Designing a small protein to bind a glutaredoxin

How does a protein grip a surface where greasy side chains lie among charges and stretches of backbone? The nonpolar parts need a cover of matching shape, while any polar group shut away from water needs a new partner. That was the problem posed by this site on a glutaredoxin from Gammaproteobacteria. All the structures here were computed, and every gain, loss or tie was an estimate from calculation rather than a measurement.

The target sequence was: MSTEETIKKQIADNRVLIYMKGTPDAPECGFSAKAVAALKSTGTDLAYVNVLQSPFIRERLPKISGWPTFPQLFVNGELIGGSDIVVDMVADGSLQPLLAQAAEA

The starting binder, a minibinder of 82 residues, was: SAARARLRRLQRAIVRFMLSQPPSRFRHRRDGDRLVVTSAVPFPVKDVNDPSMRVDADGRVVSFRRADPIARALRQWFRENQ

The predicted pose of the binder on its target:
């Protein structure tokens, strides 16, 4: 299975998925840490891929998603954005309805 | 909003294009509160006139507000790949 097929399956199989440097319990980049902290504040269950452990995914995902850096949050198969967008959408309340719908389905 | 969603799709199209090209095809500079990216080949997005992102008629110059999330991400990307 190609790297692109692996990414597609991960995004399809996980309703709320973050690609990040490190893990939600041990982020390895300030941007990843900020995004995870915001997501944890919402109480959502969060799947993840640690791109430091997956160099082929780290190289390939930006070319598929059109976002140049990490982290990248996907909800219901759609790219939400990177750290700043996730933080802003949690703060203004626009992300929480999307997260709730993903949890119920 | 629908307008913000369209803008984000255009931004992603620009980024996918940039990542499909040798980095030497692009130069970047600061112009006041904007990040300006100049391309040796046309972007697939042209003639955009939004305060957050402008693209000239020929698709050779794109600028972003430096505070915009995509501009911050692109500046980080340039640091890591230039």

The site centered on a target loop containing G66, W67, P68 and T69, flanked by helices carrying F31, P62, K63, D84 and I85. The binder faced it with two helices, the first presenting R12, V15, R16 and L19, and the second its residues from P69 to E80. Mutations belonged to the binder throughout, and each trial was built on and compared with the working design, the best one up to that point.

Upon V15Y/E80R, in the first trial, the complex was predicted to form far less readily. Binder V15 had rested against target G66, W67 and P68, while E80 had grazed target K21. The variant could not be placed reliably, so its contacts were unknown. Tyrosine may have been too large for the valine's space, and arginine may have repelled the lysine.

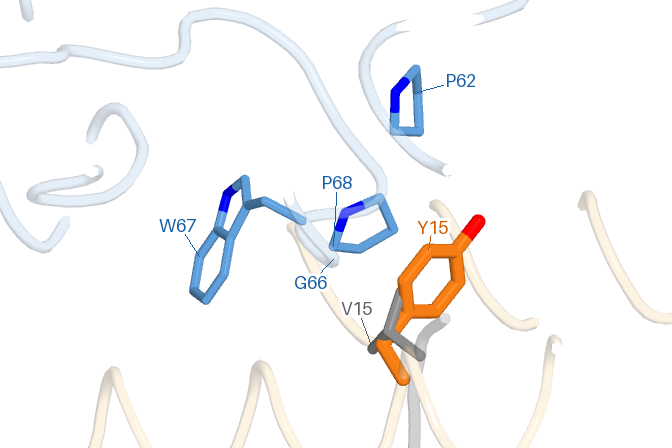
V15Y is shown with target P62, G66, W67 and P68, with the old side chain gray, the new one orange and target residues blue. Only one of the repeated predictions is pictured each time, with dashes for its possible hydrogen bonds; a bond that most other predictions lack is treated as absent in the text.

Now, when it came to P69F/R72N/Q76A/W77M, predicted binding got much worse. On the second helix, F69 kept the proline's contacts with target D84 and I85 and added D88, and M77 still met target P68. But neutral N72 gave up arginine's salt bridge to target D84, and little A76 no longer reached target F31. Those losses plausibly outweighed the extra contact.

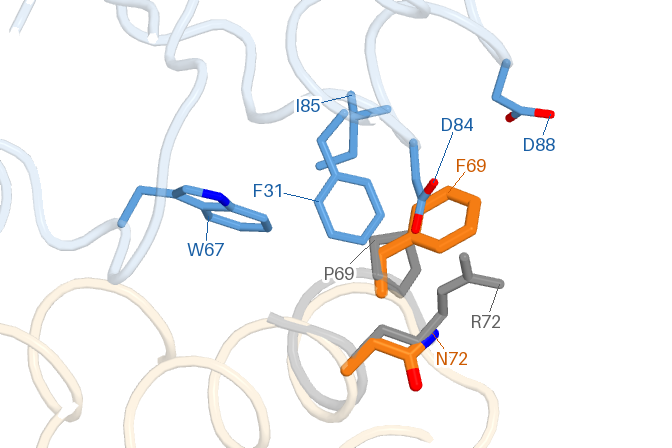
P69F and R72N are shown with target F31, W67, D84, I85 and D88.

Of the two, the working design and the R8G/L19Y variant, the better predicted binder was the working design, by far. Binder R8 had only skimmed the target, whereas L19 had lain against target P62 and K63. No dependable arrangement emerged for the variant. Glycine could have loosened the first helix, or tyrosine could have fitted poorly.

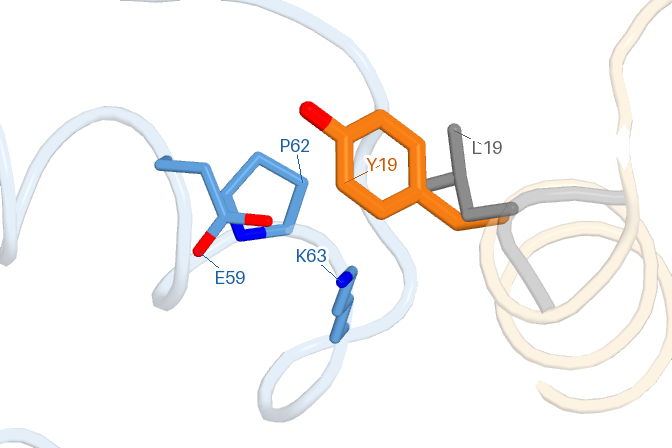
L19Y is shown with target E59, P62 and K63.

Upon Q21H/D56S/D58S/A67S, the modelled complex formed about as readily. All four positions lay in binder loops and made no lasting contact with the target before or after, which probably explained the tie. Elsewhere, binder R72 lost some packing against target D84. The working design was kept.

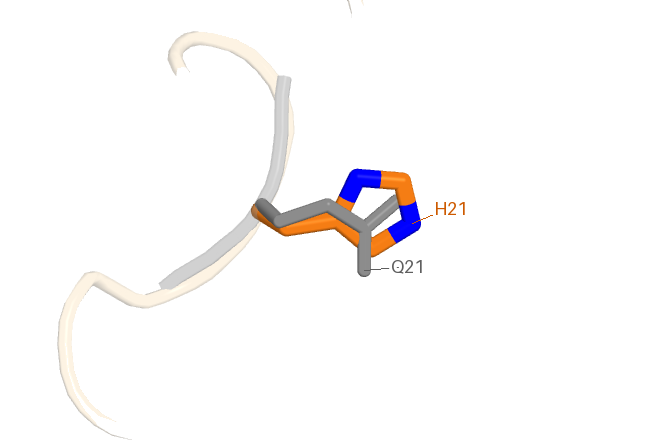
Q21H is shown, with no target residue near enough to be drawn.

With I70A/E80T, computed binding got much worse. Binder I70 had leaned on target W67, which alanine scarcely reached, and T80 lost the glutamate's slight contact with target K21. Tryptophan offers a broad face for nonpolar packing, so uncovering it was a likely cost, although the two mutations were not separated.

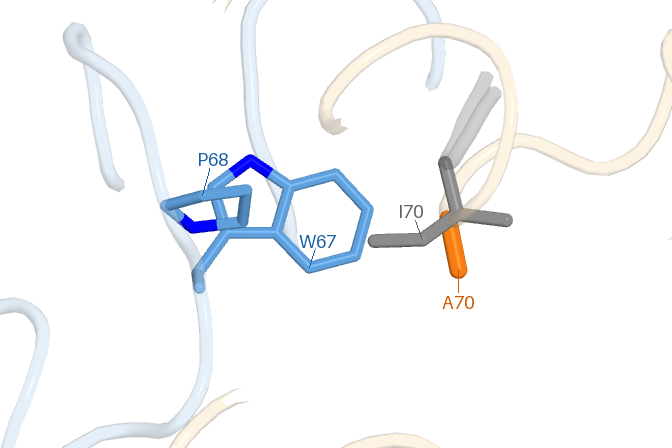
I70A is shown with target W67 and P68.

Between the working design and R12N/L74G, the prediction strongly favored the working design. Binder R12 had touched target G66, and L74 had covered target P68. The variant's position was uncertain. Both replacements were shorter and less inclined to form helices, so the binder may have lost both packing and support.

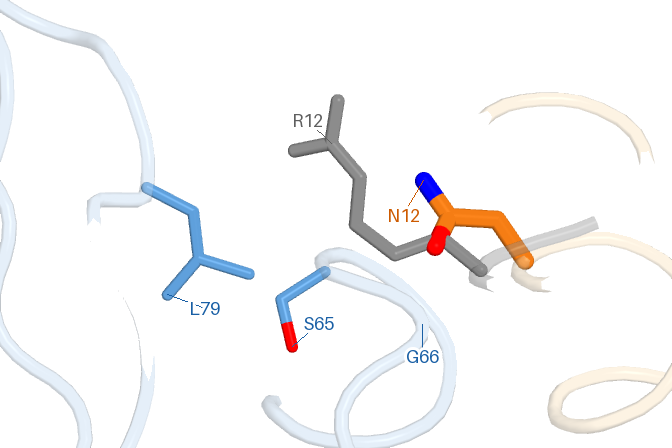
R12N is shown with target S65, G66 and L79.

Upon R16G/L74N, the complex was expected to form far less readily. Binder G16 kept only a trace of arginine's contact with target G66, and polar N74 hardly met target P68. Although binder L19 now reached that proline, R12, V15 and R72 each lost some packing, suggesting that the disturbance spread across the interface.

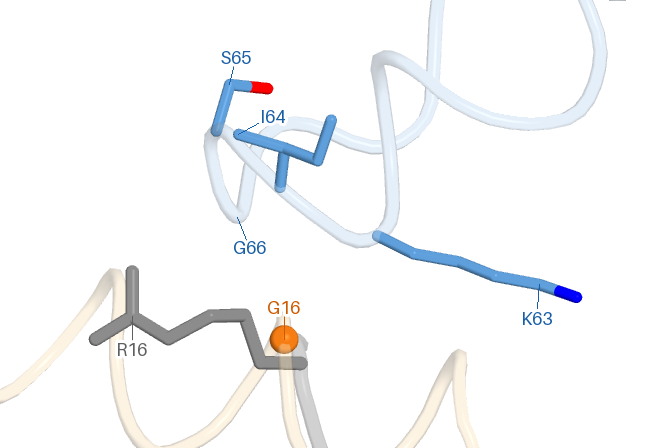
R16G is shown with target K63, I64, S65 and G66.

When it came to A13L/R16Q, predicted binding got better. Binder position 13 stayed clear of the target. Where R16 had simply lain against target G66, Q16 made hydrogen bonds to the backbone of target K63 and I64, though binder R12 slipped off G66. A neutral amide suits exposed backbone at the end of a helix, making glutamine the likelier contributor, but leucine's share was untested. Both mutations entered the working design.

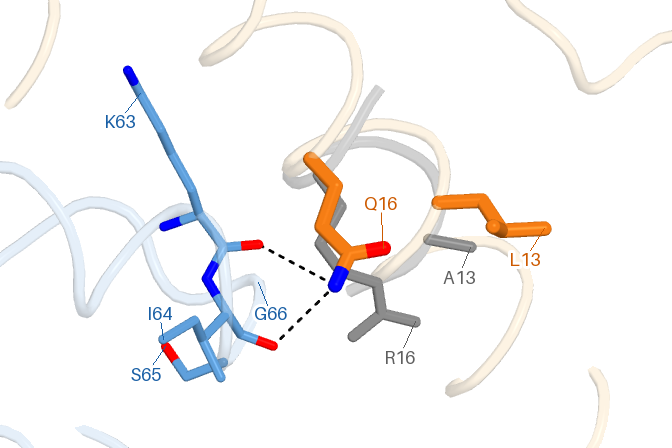
R16Q and A13L are shown with target K63, I64, S65 and G66.

Of the working design and its K46E/I70Y variant, the stronger computed binder was the working design. Binder position 46 sat in a loop, out of contact. I70 had touched target W67 and P68; tyrosine kept W67 and hydrogen-bonded to the backbone of target G66, but left P68. Binder L74 also lost P68, and P69 lost target D84. The new bond apparently did not repay the lost packing.

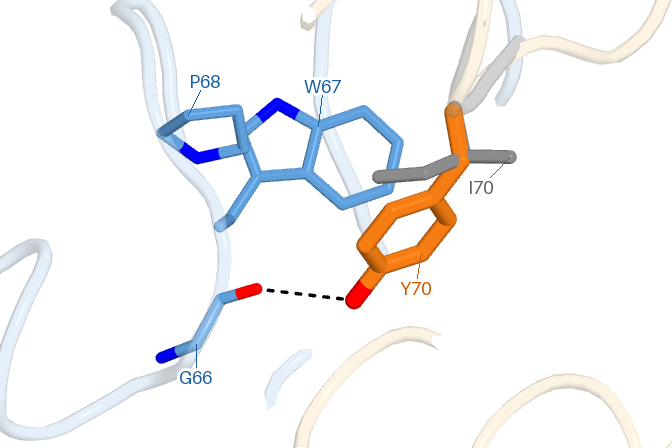
I70Y is shown with target G66, W67 and P68.

Upon I14F/I70L, the complex was predicted to form more readily. Binder position 14 made no persistent target contact with either residue, and L70 met target W67 and P68 just as isoleucine had. The contacts therefore did not explain the gain. Leucine's greater liking for helices, or phenylalanine's packing within the binder, might have helped. Both mutations were carried forward.

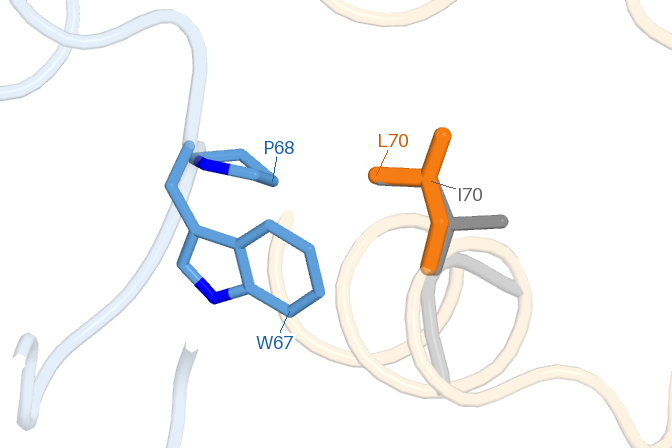
I70L is shown with target W67 and P68.

As for S20R/L74I, modelled binding stayed about where it was. Unlike serine, binder R20 reached target K63 and hydrogen-bonded to its backbone, while I74 had a lighter hold on target P68 than leucine. Binder R12 traded target S65 for G66 and L79, L19 lost target K63, and L70 lost P68. Gains and losses seemed to cancel, and neither mutation was kept.

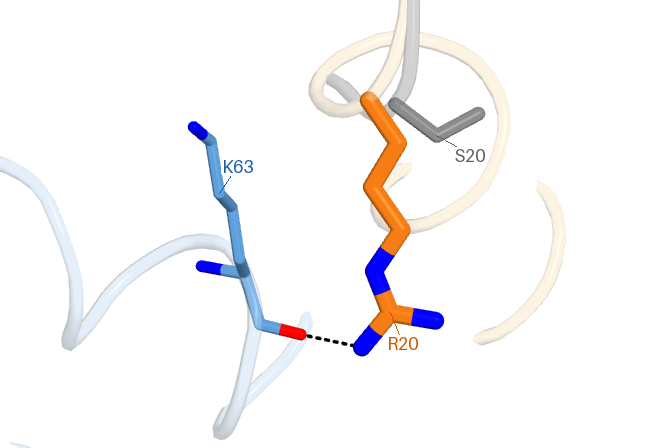
S20R is shown with target K63.

Set against L19I/P69G/Q76M/E80L, the working design was by far the better predicted binder. Binder I19 and M76 kept their predecessors' partners. G69, however, lost the proline's packing against target D84 and I85, and L80 lost the glancing contact with target K21. Replacing a rigid proline with glycine may have removed both a contact surface and a firm start to the second helix.

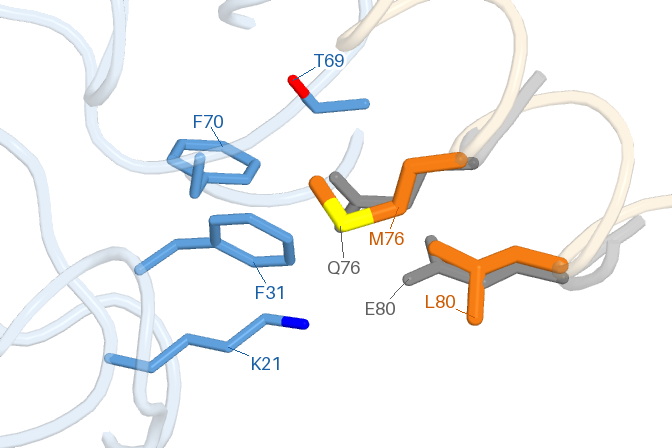
Q76M and E80L are shown with target K21, F31, T69 and F70.

Upon V15T/L70N, the computed complex formed far less readily. Binder T15, close to valine in shape, retained target G66, W67 and P68 and added a hydrogen bond to the G66 backbone. N70 let go of W67 and P68 altogether. That loss was the clearer suspect, though burying threonine's hydroxyl could also have carried a cost.

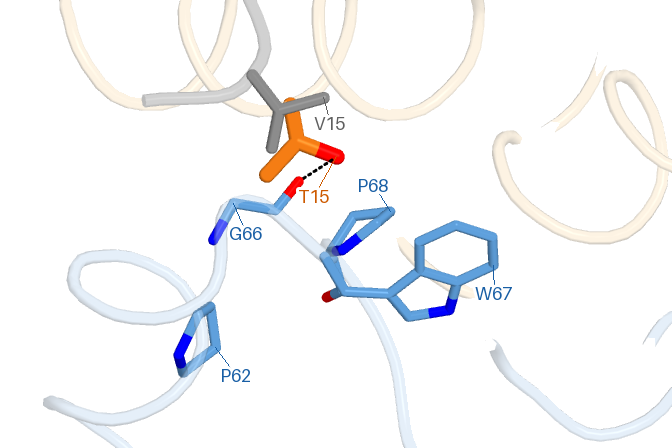
V15T is shown with target P62, G66, W67 and P68.

When it came to Q16E/L19F/Q76L/E80D, predicted binding got much worse. Binder E16 lost glutamine's hydrogen bond to the target I64 backbone, as might be expected of a carboxylate, which cannot donate to a carbonyl. L76 kept target F31 but lost T69, and the shorter D80 fell away from target K21. F19 added target P68 to the leucine's contacts, without rescuing the combination.

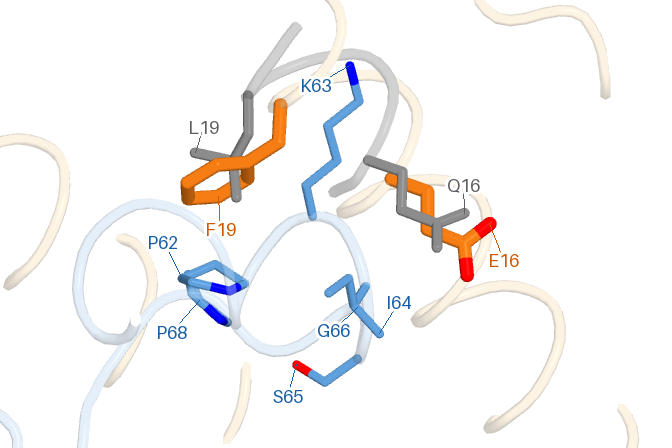
L19F and Q16E are shown with target P62, K63, I64, S65, G66 and P68.

Of the two, the working design and V15A/Q76V, the working design was expected to bind better. Binder V76 still met target F31 and T69, but A15 retained only G66 of the target loop, giving up W67 and P68. Binder L19 and P69 picked up contacts with that loop, yet apparently could not make up for the smaller side chain. Valine's low helix preference at 76 may also have mattered.

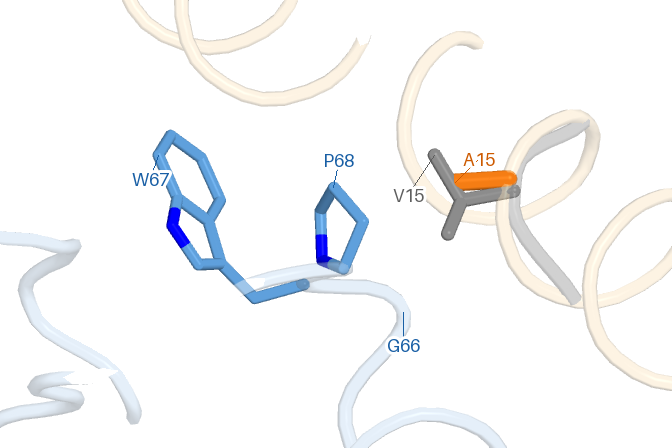
V15A is shown with target G66, W67 and P68.

Upon Q16R/L70Y, the complex was predicted to form less readily. The restored binder R16 lay against target K63 without glutamine's backbone hydrogen bond. Y70 again bonded to the target G66 backbone and touched W67, while leaving P68. Both observations agreed with earlier trials, though the loss could not be divided between them.

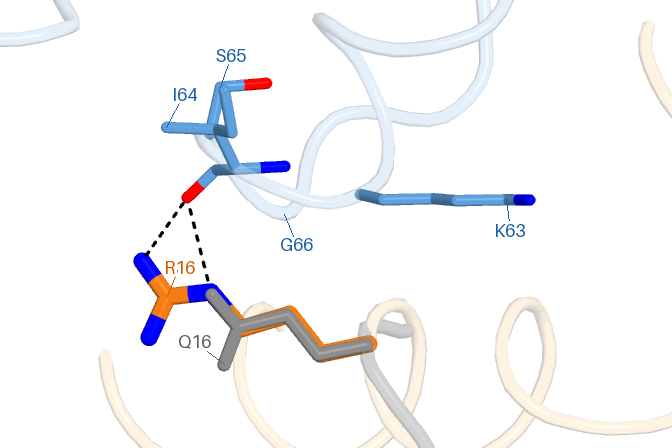
Q16R is shown with target K63, I64, S65 and G66.

With V15L/L70Y/R72Y/Q76K, modelled binding got much worse. The original residues had covered the target's central loop, formed the salt bridge to target D84, and met target F31 and T69. No trustworthy geometry was found for the variant. Crowding at binder positions 15 and 70 and the loss of the charge at 72 were all possible causes.

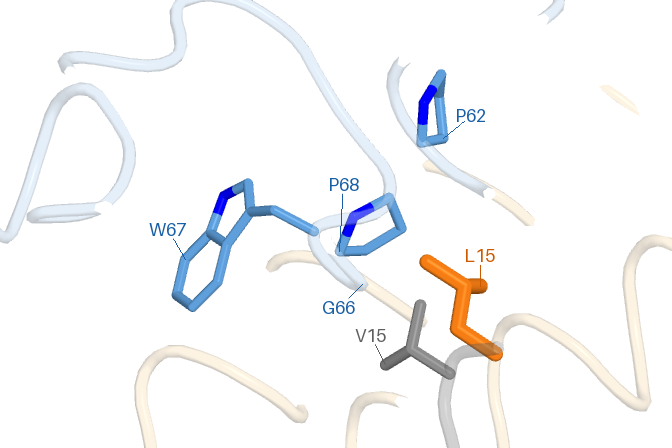
V15L is shown with target P62, G66, W67 and P68.

Between the working design and P69Y/A73M/L74V/E80D, the far better predicted binder was the working design. Binder A73 had nestled against target W67 and P68, with P69 at target D84 and I85 and L74 at P68. The variant's placement was unresolved. A long methionine where alanine had fitted might have pushed the second helix away, as might the bulky tyrosine.

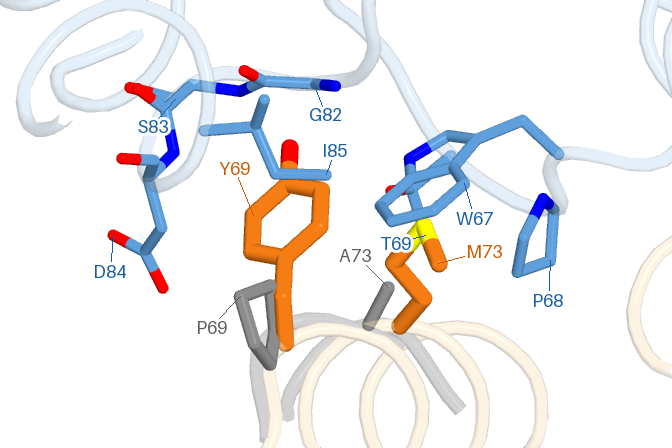
P69Y and A73M, laid onto the earlier design's pose, are shown with target W67, P68, T69, G82, S83, D84 and I85.

Upon L19M/Q21H/L74I/R79E, the complex was predicted to form more readily. Binder M19 kept the leucine's contacts with target P62 and K63 and extended to P68, while I74 and L70 eased off that proline. Binder positions 21 and 79 remained out of contact. Q21H and L74I had each appeared in a tied variant, which pointed toward the flexible methionine or the charge reversal at 79 without isolating either. All four were kept.

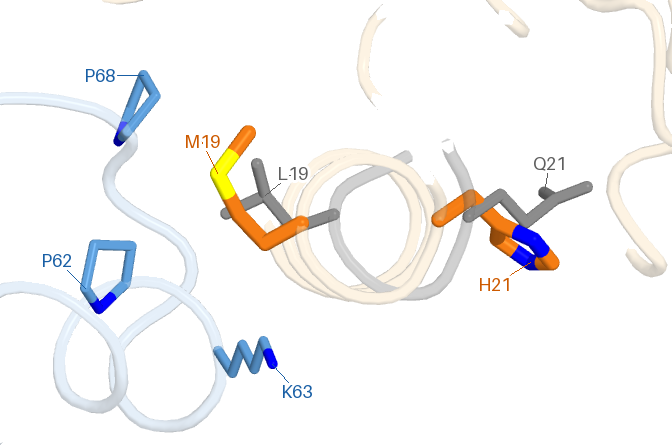
L19M and Q21H are shown with target P62, K63 and P68.

That variant was the best overall, with a confidently modelled interface and far better predicted binding than the start. It carried A13L/I14F/R16Q/L19M/Q21H/I70L/L74I/R79E.

Its sequence was: SAARARLRRLQRLFVQFMMSHPPSRFRHRRDGDRLVVTSAVPFPVKDVNDPSMRVDADGRVVSFRRADPLARAIRQWFEENQ

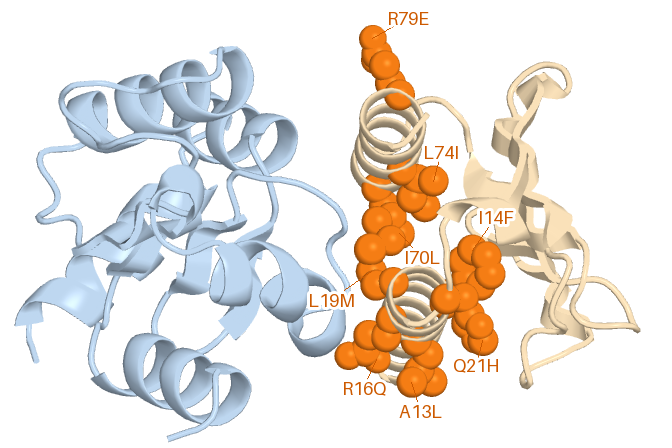
The whole final complex is shown with the target pale blue, the binder pale orange and the side chains that differ from the start as orange spheres.

So what did this target want? The predictions favored a close-fitting nonpolar cover over target W67 and P68. On the binder, that meant a compact valine at 15, leucine at 70, a small alanine at 73 and tryptophan at 77, with a nonpolar residue alongside at 74. Methionine at 19 spanned target P62, K63 and P68, and proline at 69 met target I85.

Around that center, the predictions favored well-matched polar partners. Binder Q16 offered a neutral hydrogen-bond donor to the backbone of target K63 and I64, R12 lay along target S65 and G66, and Q76 met target F31 and T69. In the final model, binder R72 formed a salt bridge with target D84, and binder E80 formed one with target K21.

The predictions went against variants that shrank or enlarged position 15, put a tiny, polar or aromatic residue at 70, introduced glycine into the contacting helices, or gave up either salt-bridging residue. Because mutations always came in groups, these were patterns rather than verdicts on single residues. An extra hydrogen bond was not enough when packing was lost with it, and the favored designs added polar contacts while keeping the target's tryptophan and proline covered.